The starting design is an antibody Fv that sits across several strands and an adjoining loop of the cold shock protein from Arthrobacter globiformis.

Target: MAQGTVKWFNAEKGFGFITPDDSDGDVFVHYSEIQTGGFKTLDENARVQFEIGQGAKGPQATGVTLV

Starting design: VH: EVQLVQSGAEVKKPGSSVKVSCKASGYTSKNYEDSWVRQAPGQGLEWMGEIFAVVGFAYYAQKFQGRVTITADESTSTAYMELSSLRSEDTAVYYCARIVFLPKKRLGYWGQGTLVTVSS VL: NFMLTQPHSVSESPGKTVTISCTRSSGSIDDAYVQWYQQRPGSAPTTVIYRDSNRPSGVPDRFSGSIDSSSNSASLTISGLKTEDEADYYCQSLDIEIYIEVFGGGTKLTVL

Predicted structure:
Amino acid sequence: MAQGTVKWFNAEKGFGFITPDDSDGDVFVHYSEIQTGGFKTLDENARVQFEIGQGAKGPQATGVTLV
Amino acid sequence: EVQLVQSGAEVKKPGSSVKVSCKASGYTSKNYEDSWVRQAPGQGLEWMGEIFAVVGFAYYAQKFQGRVTITADESTSTAYMELSSLRSEDTAVYYCARIVFLPKKRLGYWGQGTLVTVSS
Amino acid sequence: NFMLTQPHSVSESPGKTVTISCTRSSGSIDDAYVQWYQQRPGSAPTTVIYRDSNRPSGVPDRFSGSIDSSSNSASLTISGLKTEDEADYYCQSLDIEIYIEVFGGGTKLTVL
């Protein structure tokens, strides 16, 4: 279980990037992994909790919830 | 208003590479993409890939995966598309397009196009 | 992956109305916005409709876009046709699951 801050998210494209608290690398997030109960979007600078998994194009966030 | 100016036409031999530039001028937000679309003679528009410069993240159509590289240099406001292992089928006009995403608008700008001719 | 299918050509007389369809082959047309582009001969494309139904500044209100969820399609409607509307028209949408942009095959509009 990791925590981080939303760096950027584009709801029209359905993806964005999270900066983990303990990492120098940003992690990709697909809109389908957003578990906020409403619109599948993330605000810039929102605090989030997530797991890091492996996607076809490298590490990606799964099970993303607001903190 | 954003203007996109592309590099000039090129004549290339099969097996070589081409790198097309697309320089943006004018003010823009950070929430934008630069896309590359080509059009072979008498054919429709074909999406090649795009880049979000703010995060350095590029996506490519499967057809071009492994042959195309899309990059951006924010200091010069310039995006680049490089296509390698050129074939005669790659003869086309190559367009860059910038899409700016705003809450109530989606502003699209197109470059003038760059003719790349691949001939033996 | 999905395809966007457009008629190859349409024609109509000046002053009349034409509708160009854009049918999505799989998944829902509602999953992502549809854009429409106009390309006059020898020119770069320009946007005439974005986000399904919005017109960029400078595009006449005789251009309109719509979505029909039941037929899984988008439409571009041009009323009061002018000879300057003679062009190729492309729809475009995103496959939001895999992040690829899909263009329709294009429709040649002839104004006779």

Structures and outcomes here are computed, not measured: each substitution's effect is inferred from how a structure prediction model rates the interface. Numbering is sequential along each chain. Binder residues are marked heavy or light, and all others are the target's.

Heavy CDR-H2 covers an aromatic patch formed by Trp8, Phe15, Phe17 and Phe28. In the target's loop, Lys13 forms salt bridges with heavy Glu33, heavy Glu50 and light Glu101, while Glu12 pairs with heavy Arg106 and light Arg51. Light CDR-L3 reaches His30 and Tyr31.

## Step 1: Two leucines

Q: What do light I96L and Y99L do in CDR-L3?

A: They are expected to enhance affinity greatly, and this variant becomes the current lead. Light Leu96 gives up Gly14 but keeps Lys13, Tyr31 and a backbone hydrogen bond to His30. Light Leu99 still rests against Phe15 and Phe28, without the tyrosine's His30 contact. A compact hydrophobe may fit these rings better, though neither substitution is tested alone.

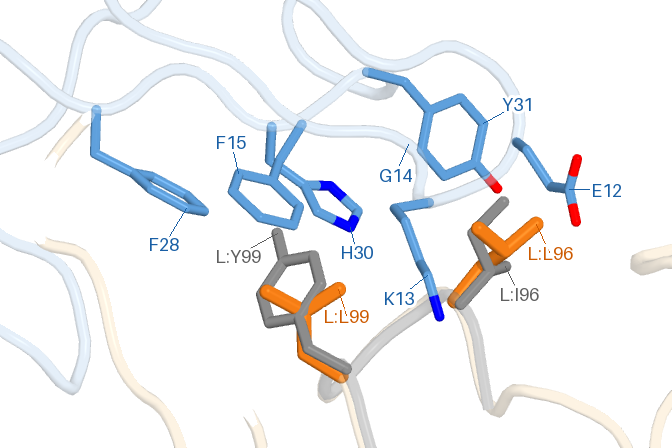
Light I96L and Y99L near Lys13, Phe15, Phe28, His30 and Tyr31, with old side chains gray, new ones orange and target residues blue. Here and below, any dashes link polar atoms that lie close in one sampled model; some don't hold up in repeat predictions, and the text doesn't count them.

## Step 2: Two aspartates

Q: How do heavy N31D and light L94D fare?

A: Expected affinity is about the same, so neither is kept. In CDR-H1, heavy Asp31 turns marginal contacts with Trp8 and Asn10 into hydrogen bonds, and light Asp94 replaces packing against Lys13 with a salt bridge. Heavy Val54 loses Trp8, which may offset these gains.

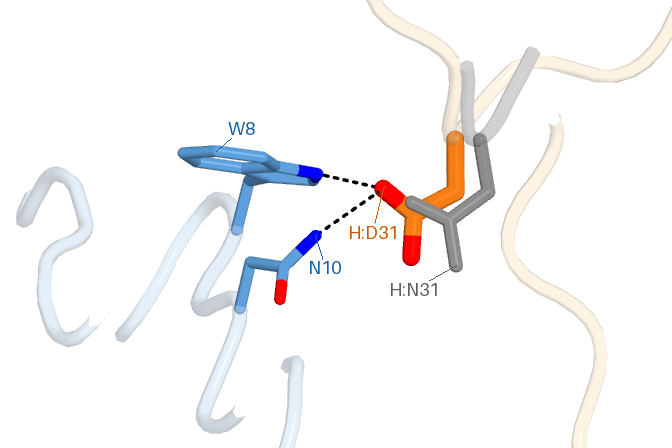
Heavy N31D beside Trp8 and Asn10.

## Step 3: Trimming glutamates

Q: What about heavy E33A with light E97D?

A: No real change in affinity is expected, and the current lead stays. Heavy Ala33 forfeits a salt bridge to Lys13, and light Asp97 only grazes Tyr31, where glutamate made a hydrogen bond. The two acids still around Lys13 may be enough.

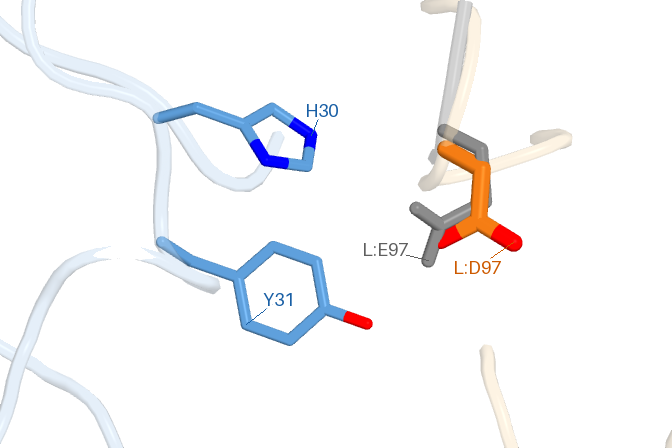
Light E97D beside His30 and Tyr31.

## Step 4: Acids in H1 and L3

Q: What happens when heavy N31D accompanies light L96E?

A: The pair is expected to reduce affinity and is dropped. Heavy Asp31 again bonds to Trp8 and Asn10. Light Glu96 keeps the backbone bond to His30 but stops packing against Lys13 and forms no salt bridge, while light Glu97 loses its bond to Tyr31. This spot probably prefers a nonpolar side chain.

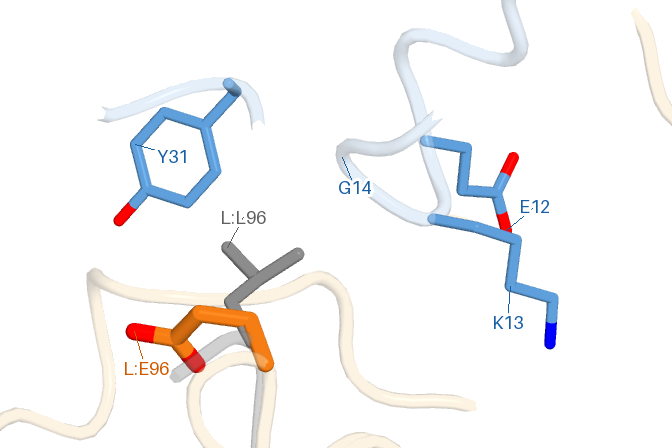
Light L96E with Glu12, Lys13, Gly14 and Tyr31.

## Step 5: Polar groups in L3

Q: Where do light L96E and L99Y take the design?

A: A large reduction in affinity is expected, so both leucines stay. Light Glu96 scarcely reaches His30 and Tyr31. Light Tyr99 gains a hydrogen bond to His30, but both it and heavy Phe57 lose Phe28. One polar bond seems a poor trade for that hydrophobic cover.

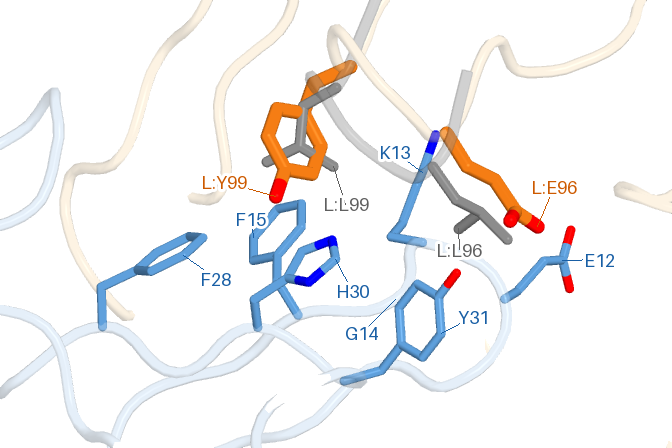
Light L99Y and L96E near Lys13, Phe15, Phe28, His30 and Tyr31.

## Step 6: Both CDR3 loops

Q: What follows from heavy R106Y and light E101D?

A: They are expected to reduce affinity sharply and are discarded. Light Asp101 preserves the Lys13 salt bridge, whereas heavy Tyr106 loses the bridge to Glu12 and finds no steady partner. Heavy Phe101 also leaves Glu12. The missing charge pair is the likelier cause.

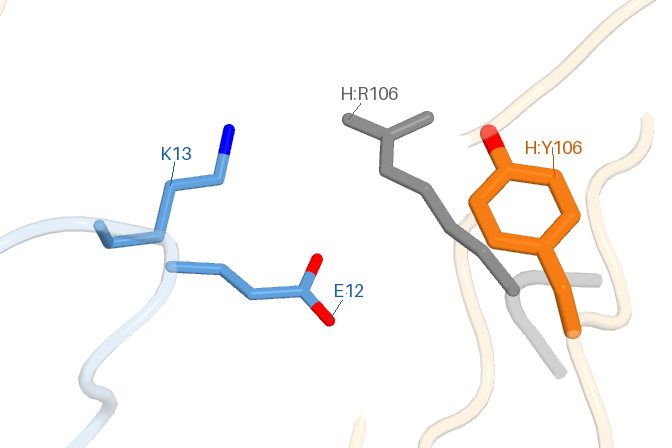
Heavy R106Y with Glu12 and Lys13.

## Step 7: Charges for tyrosines

Q: How does the design take heavy Y59D and light Y33K?

A: Expected affinity falls, and both tyrosines remain. Heavy Asp59 swaps packing against Phe15 for a salt bridge to Lys57, while light Lys33 lies against Glu12 as tyrosine did. Heavy Val54 and Val55 both lose Trp8, suggesting that the new bridge cannot repay the lost packing.

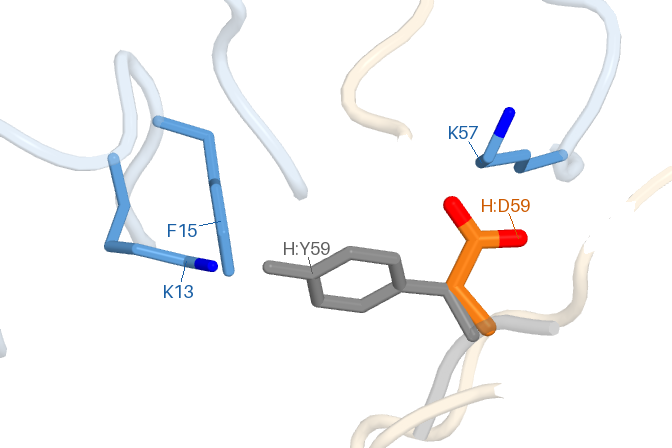
Heavy Y59D with Lys13, Phe15 and Lys57.

## Step 8: Rings for charges

Q: What do heavy E33W, E50W and R106H do alongside light E101D?

A: The set is expected to reduce affinity greatly and is dropped. The old side chains supply three salt bridges to Lys13 and one to Glu12. The variant cannot be placed reliably, so its contacts are unknown, but two tryptophans would plausibly crowd the lysine's site while removing charge.

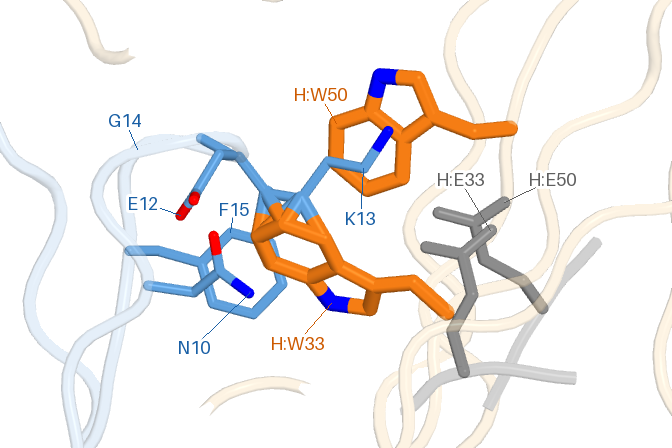
Heavy E33W and E50W with Asn10, Glu12, Lys13 and Phe15.

## Step 9: Isoleucine and aspartate

Q: What comes of heavy V100I with light L94D?

A: They are expected to enhance affinity slightly, and both join the current lead. Light Asp94 replaces leucine's packing with a fourth salt bridge to Lys13, a sensible match for its positive charge. Heavy position 100 has no steady target contact before or after, so any contribution is probably indirect. The aspartate brought no net gain in step 2, which leaves the credit uncertain.

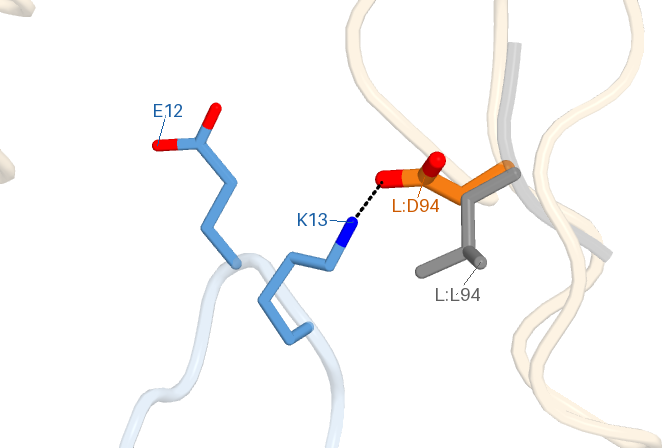
Light L94D beside Glu12 and Lys13.

## Step 10: Smaller side chains

Q: What if heavy E33A comes with light D30G, A32G and E97D?

A: Affinity is expected to hold level, and none is adopted. The two CDR-L1 positions have no steady target contact in either form, and light Asp97 retains the Tyr31 hydrogen bond. Heavy Ala33 again sheds its Lys13 bridge without apparent cost.

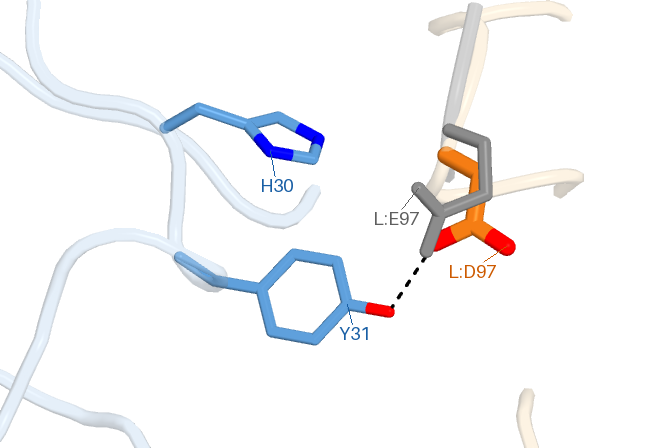
Light E97D near His30 and Tyr31.

## Step 11: Both CDR1 loops

Q: How do heavy N31D and light Y33F work together?

A: They are expected to reduce affinity, so the current lead stands. Light Phe33 keeps the ring contact with Glu12, but heavy Asp31 only brushes Trp8, where asparagine made a hydrogen bond. Heavy Phe101 also loses Glu12 and Lys13, which may contribute.

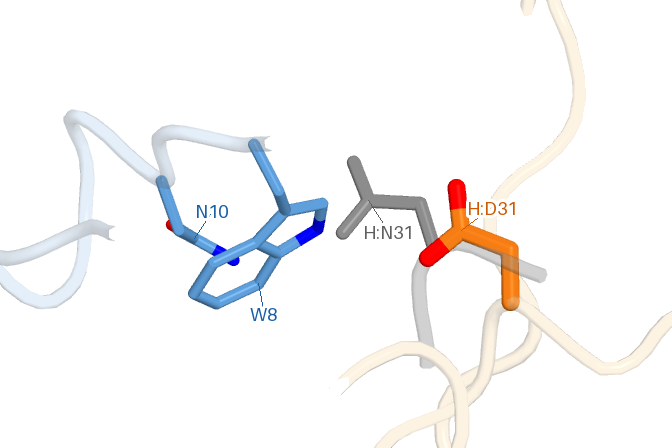
Heavy N31D near Trp8 and Asn10.

## Step 12: Aspartates in H1 and L3

Q: And heavy N31D with light E97D?

A: Lower affinity is expected, and the pair is set aside. Both positions keep their hydrogen bonds, to Trp8 and Tyr31 respectively. The cost may lie elsewhere: as in step 11, heavy Phe101 leaves Glu12 and Lys13, and heavy Val55 leaves Lys7.

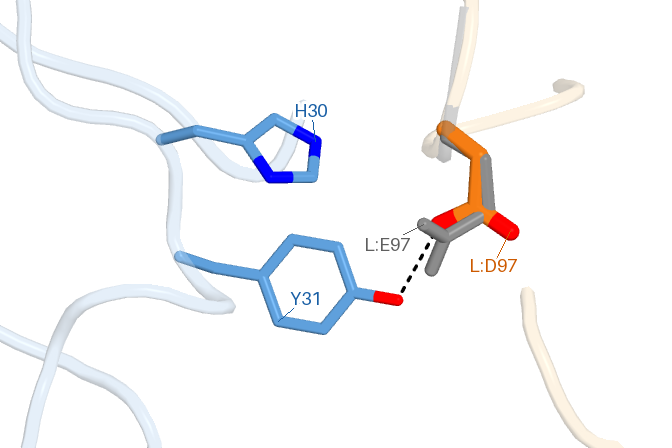
Light E97D with His30 and Tyr31.

## Step 13: Across three loops

Q: What results from heavy R106S plus light Y33K, L96F and E97L?

A: Expected affinity drops steeply, and nothing is kept. No dependable binding geometry emerges to explain it. Chemically, heavy Ser106 cannot replace the salt bridge to Glu12, nor can the light Leu97 side chain hydrogen-bond to Tyr31.

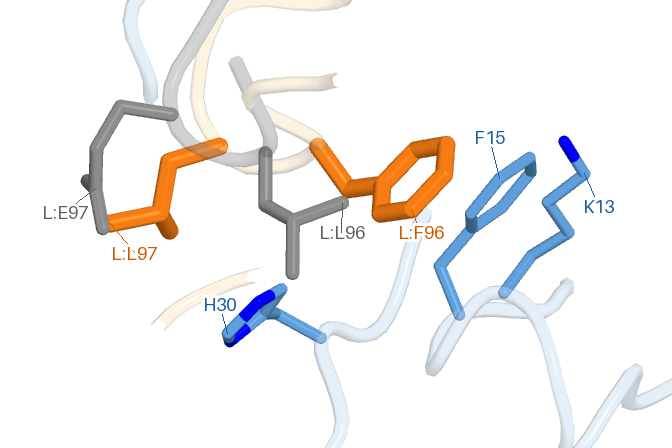
Light L96F and E97L with Lys13, Phe15 and His30, the old binder overlaid on the new pose.

## Step 14: A light chain set

Q: What do light A32G, D94L, E97D and L99F do?

A: They are expected to reduce affinity substantially and are discarded. Light Leu94 trades the Lys13 salt bridge for packing, light Asp97 loses its Tyr31 bond, and light Gly32 stays out of contact. Light Phe99 keeps Phe15 and Phe28 but exchanges Lys57 for His30. With steps 1 and 5, this suggests that a ring suits light position 99 less well than leucine.

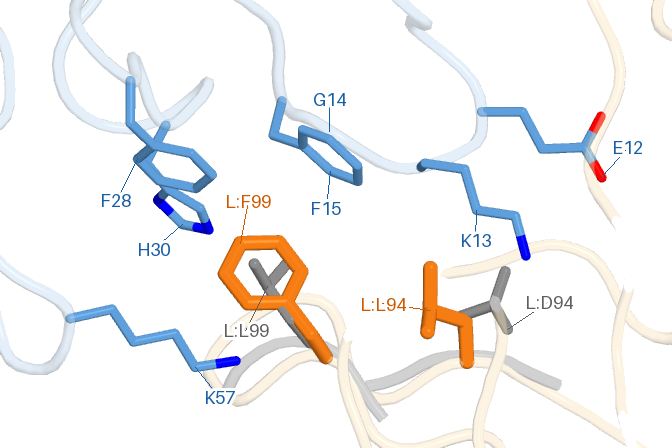
Light L99F and D94L near Lys13, Phe15, Phe28, His30 and Lys57.

## Step 15: Phenylalanine and aspartate

Q: How does light Y33F fare with light E97D?

A: Expected affinity barely moves, and the current lead stays. Packing against Glu12 and the hydrogen bond to Tyr31 both survive. This points to heavy N31D as the likely liability in steps 11 and 12, although step 2 tolerated it.

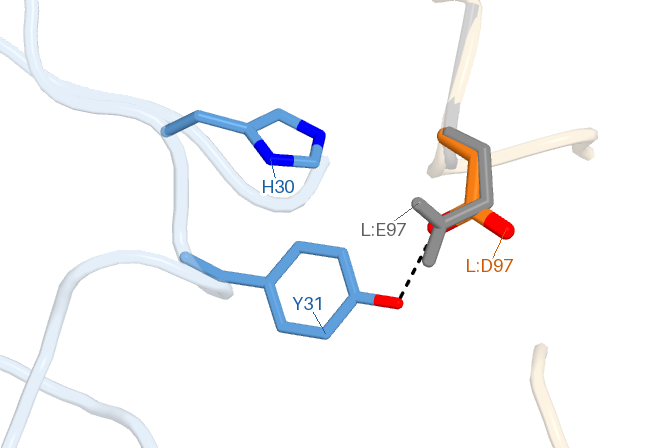
Light E97D alongside His30 and Tyr31.

## Step 16: Across four loops

Q: What about heavy N31D, G56N and K105E with light E97D?

A: The combination is expected to enhance affinity, and all four enter the current lead. Heavy Asp31 keeps Trp8 and adds a hydrogen bond to Asn10, while light Asp97 holds Tyr31. Only heavy G56N and K105E distinguish this from step 12, so one or both make the difference. Neither has a steady target contact, so they may act through loop shape or overall charge.

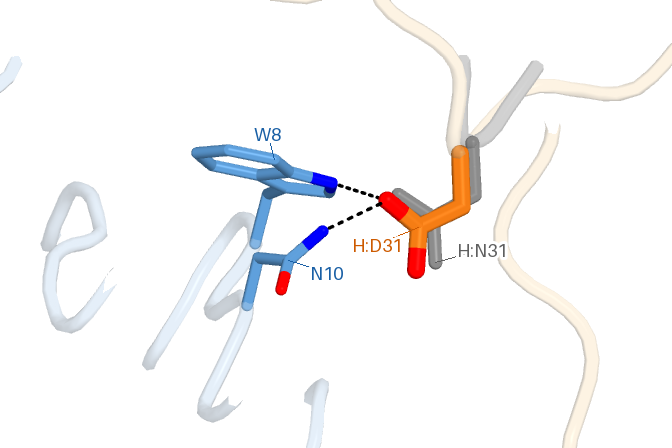
Heavy N31D with Trp8 and Asn10.

## Step 17: A heavy chain set

Q: What happens with heavy K30R, D31V, E33Q and F101L?

A: They are expected to reduce affinity and are not kept. Heavy Arg30 loses lysine's salt bridge to Glu44, heavy Val31 loses the bonds to Trp8 and Asn10, and neutral heavy Gln33 only skims Lys13. Heavy Leu101 lacks the ring's packing against Glu12 and Lys13. The losses come together, so none can be singled out.

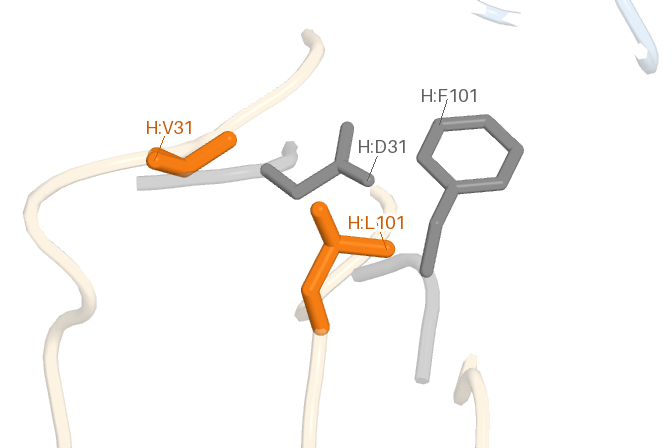
Heavy F101L and D31V, the old binder overlaid on the new pose, with no target residue near enough to draw.

## What this target wants

The best design overall comes from step 16, with predicted affinity far above the start. It carries heavy N31D, G56N, V100I and K105E, and light L94D, I96L, E97D and Y99L.

Final design: VH: EVQLVQSGAEVKKPGSSVKVSCKASGYTSKDYEDSWVRQAPGQGLEWMGEIFAVVNFAYYAQKFQGRVTITADESTSTAYMELSSLRSEDTAVYYCARIIFLPKERLGYWGQGTLVTVSS VL: NFMLTQPHSVSESPGKTVTISCTRSSGSIDDAYVQWYQQRPGSAPTTVIYRDSNRPSGVPDRFSGSIDSSSNSASLTISGLKTEDEADYYCQSDDLDILIEVFGGGTKLTVL

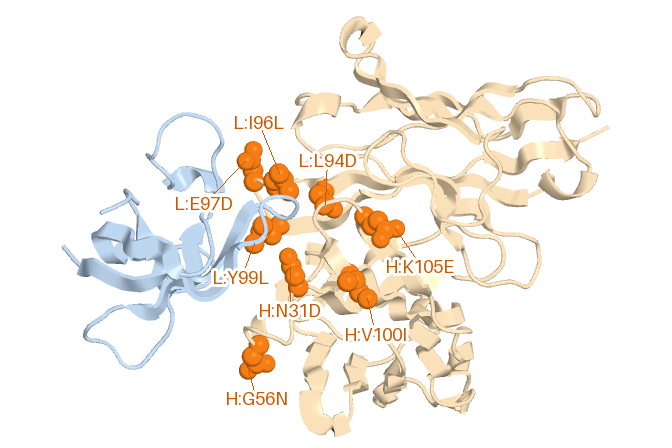
The final complex, with the target pale blue, the binder pale orange and side chains that differ from the start as orange spheres.

The predictions favor hydrophobic cover for the aromatic patch, supplied by heavy Phe52, Val54, Val55, Phe57 and Tyr59 and by light Leu99, with light Leu96 against Lys13 and Tyr31. They also favor opposite charges around the target's loop: acids at heavy 50 and light 94 and 101 for Lys13, and arginines at heavy 106 and light 51 for Glu12, with heavy Phe101 packed alongside.

Heavy Glu33 appears dispensable, light 33 can take tyrosine or phenylalanine, and light 97 can take either acid. Heavy 31 suits a hydrogen-bonding side chain, though aspartate's value depends on its company.

The predictions argue against rings at light 99, glutamate at light 96, bulky replacements for the acids around Lys13 and removal of heavy Arg106. Because substitutions always come in groups, each preference is an inference. Repeatedly, a new polar contact brings no predicted gain when packing on the aromatic patch is lost with it.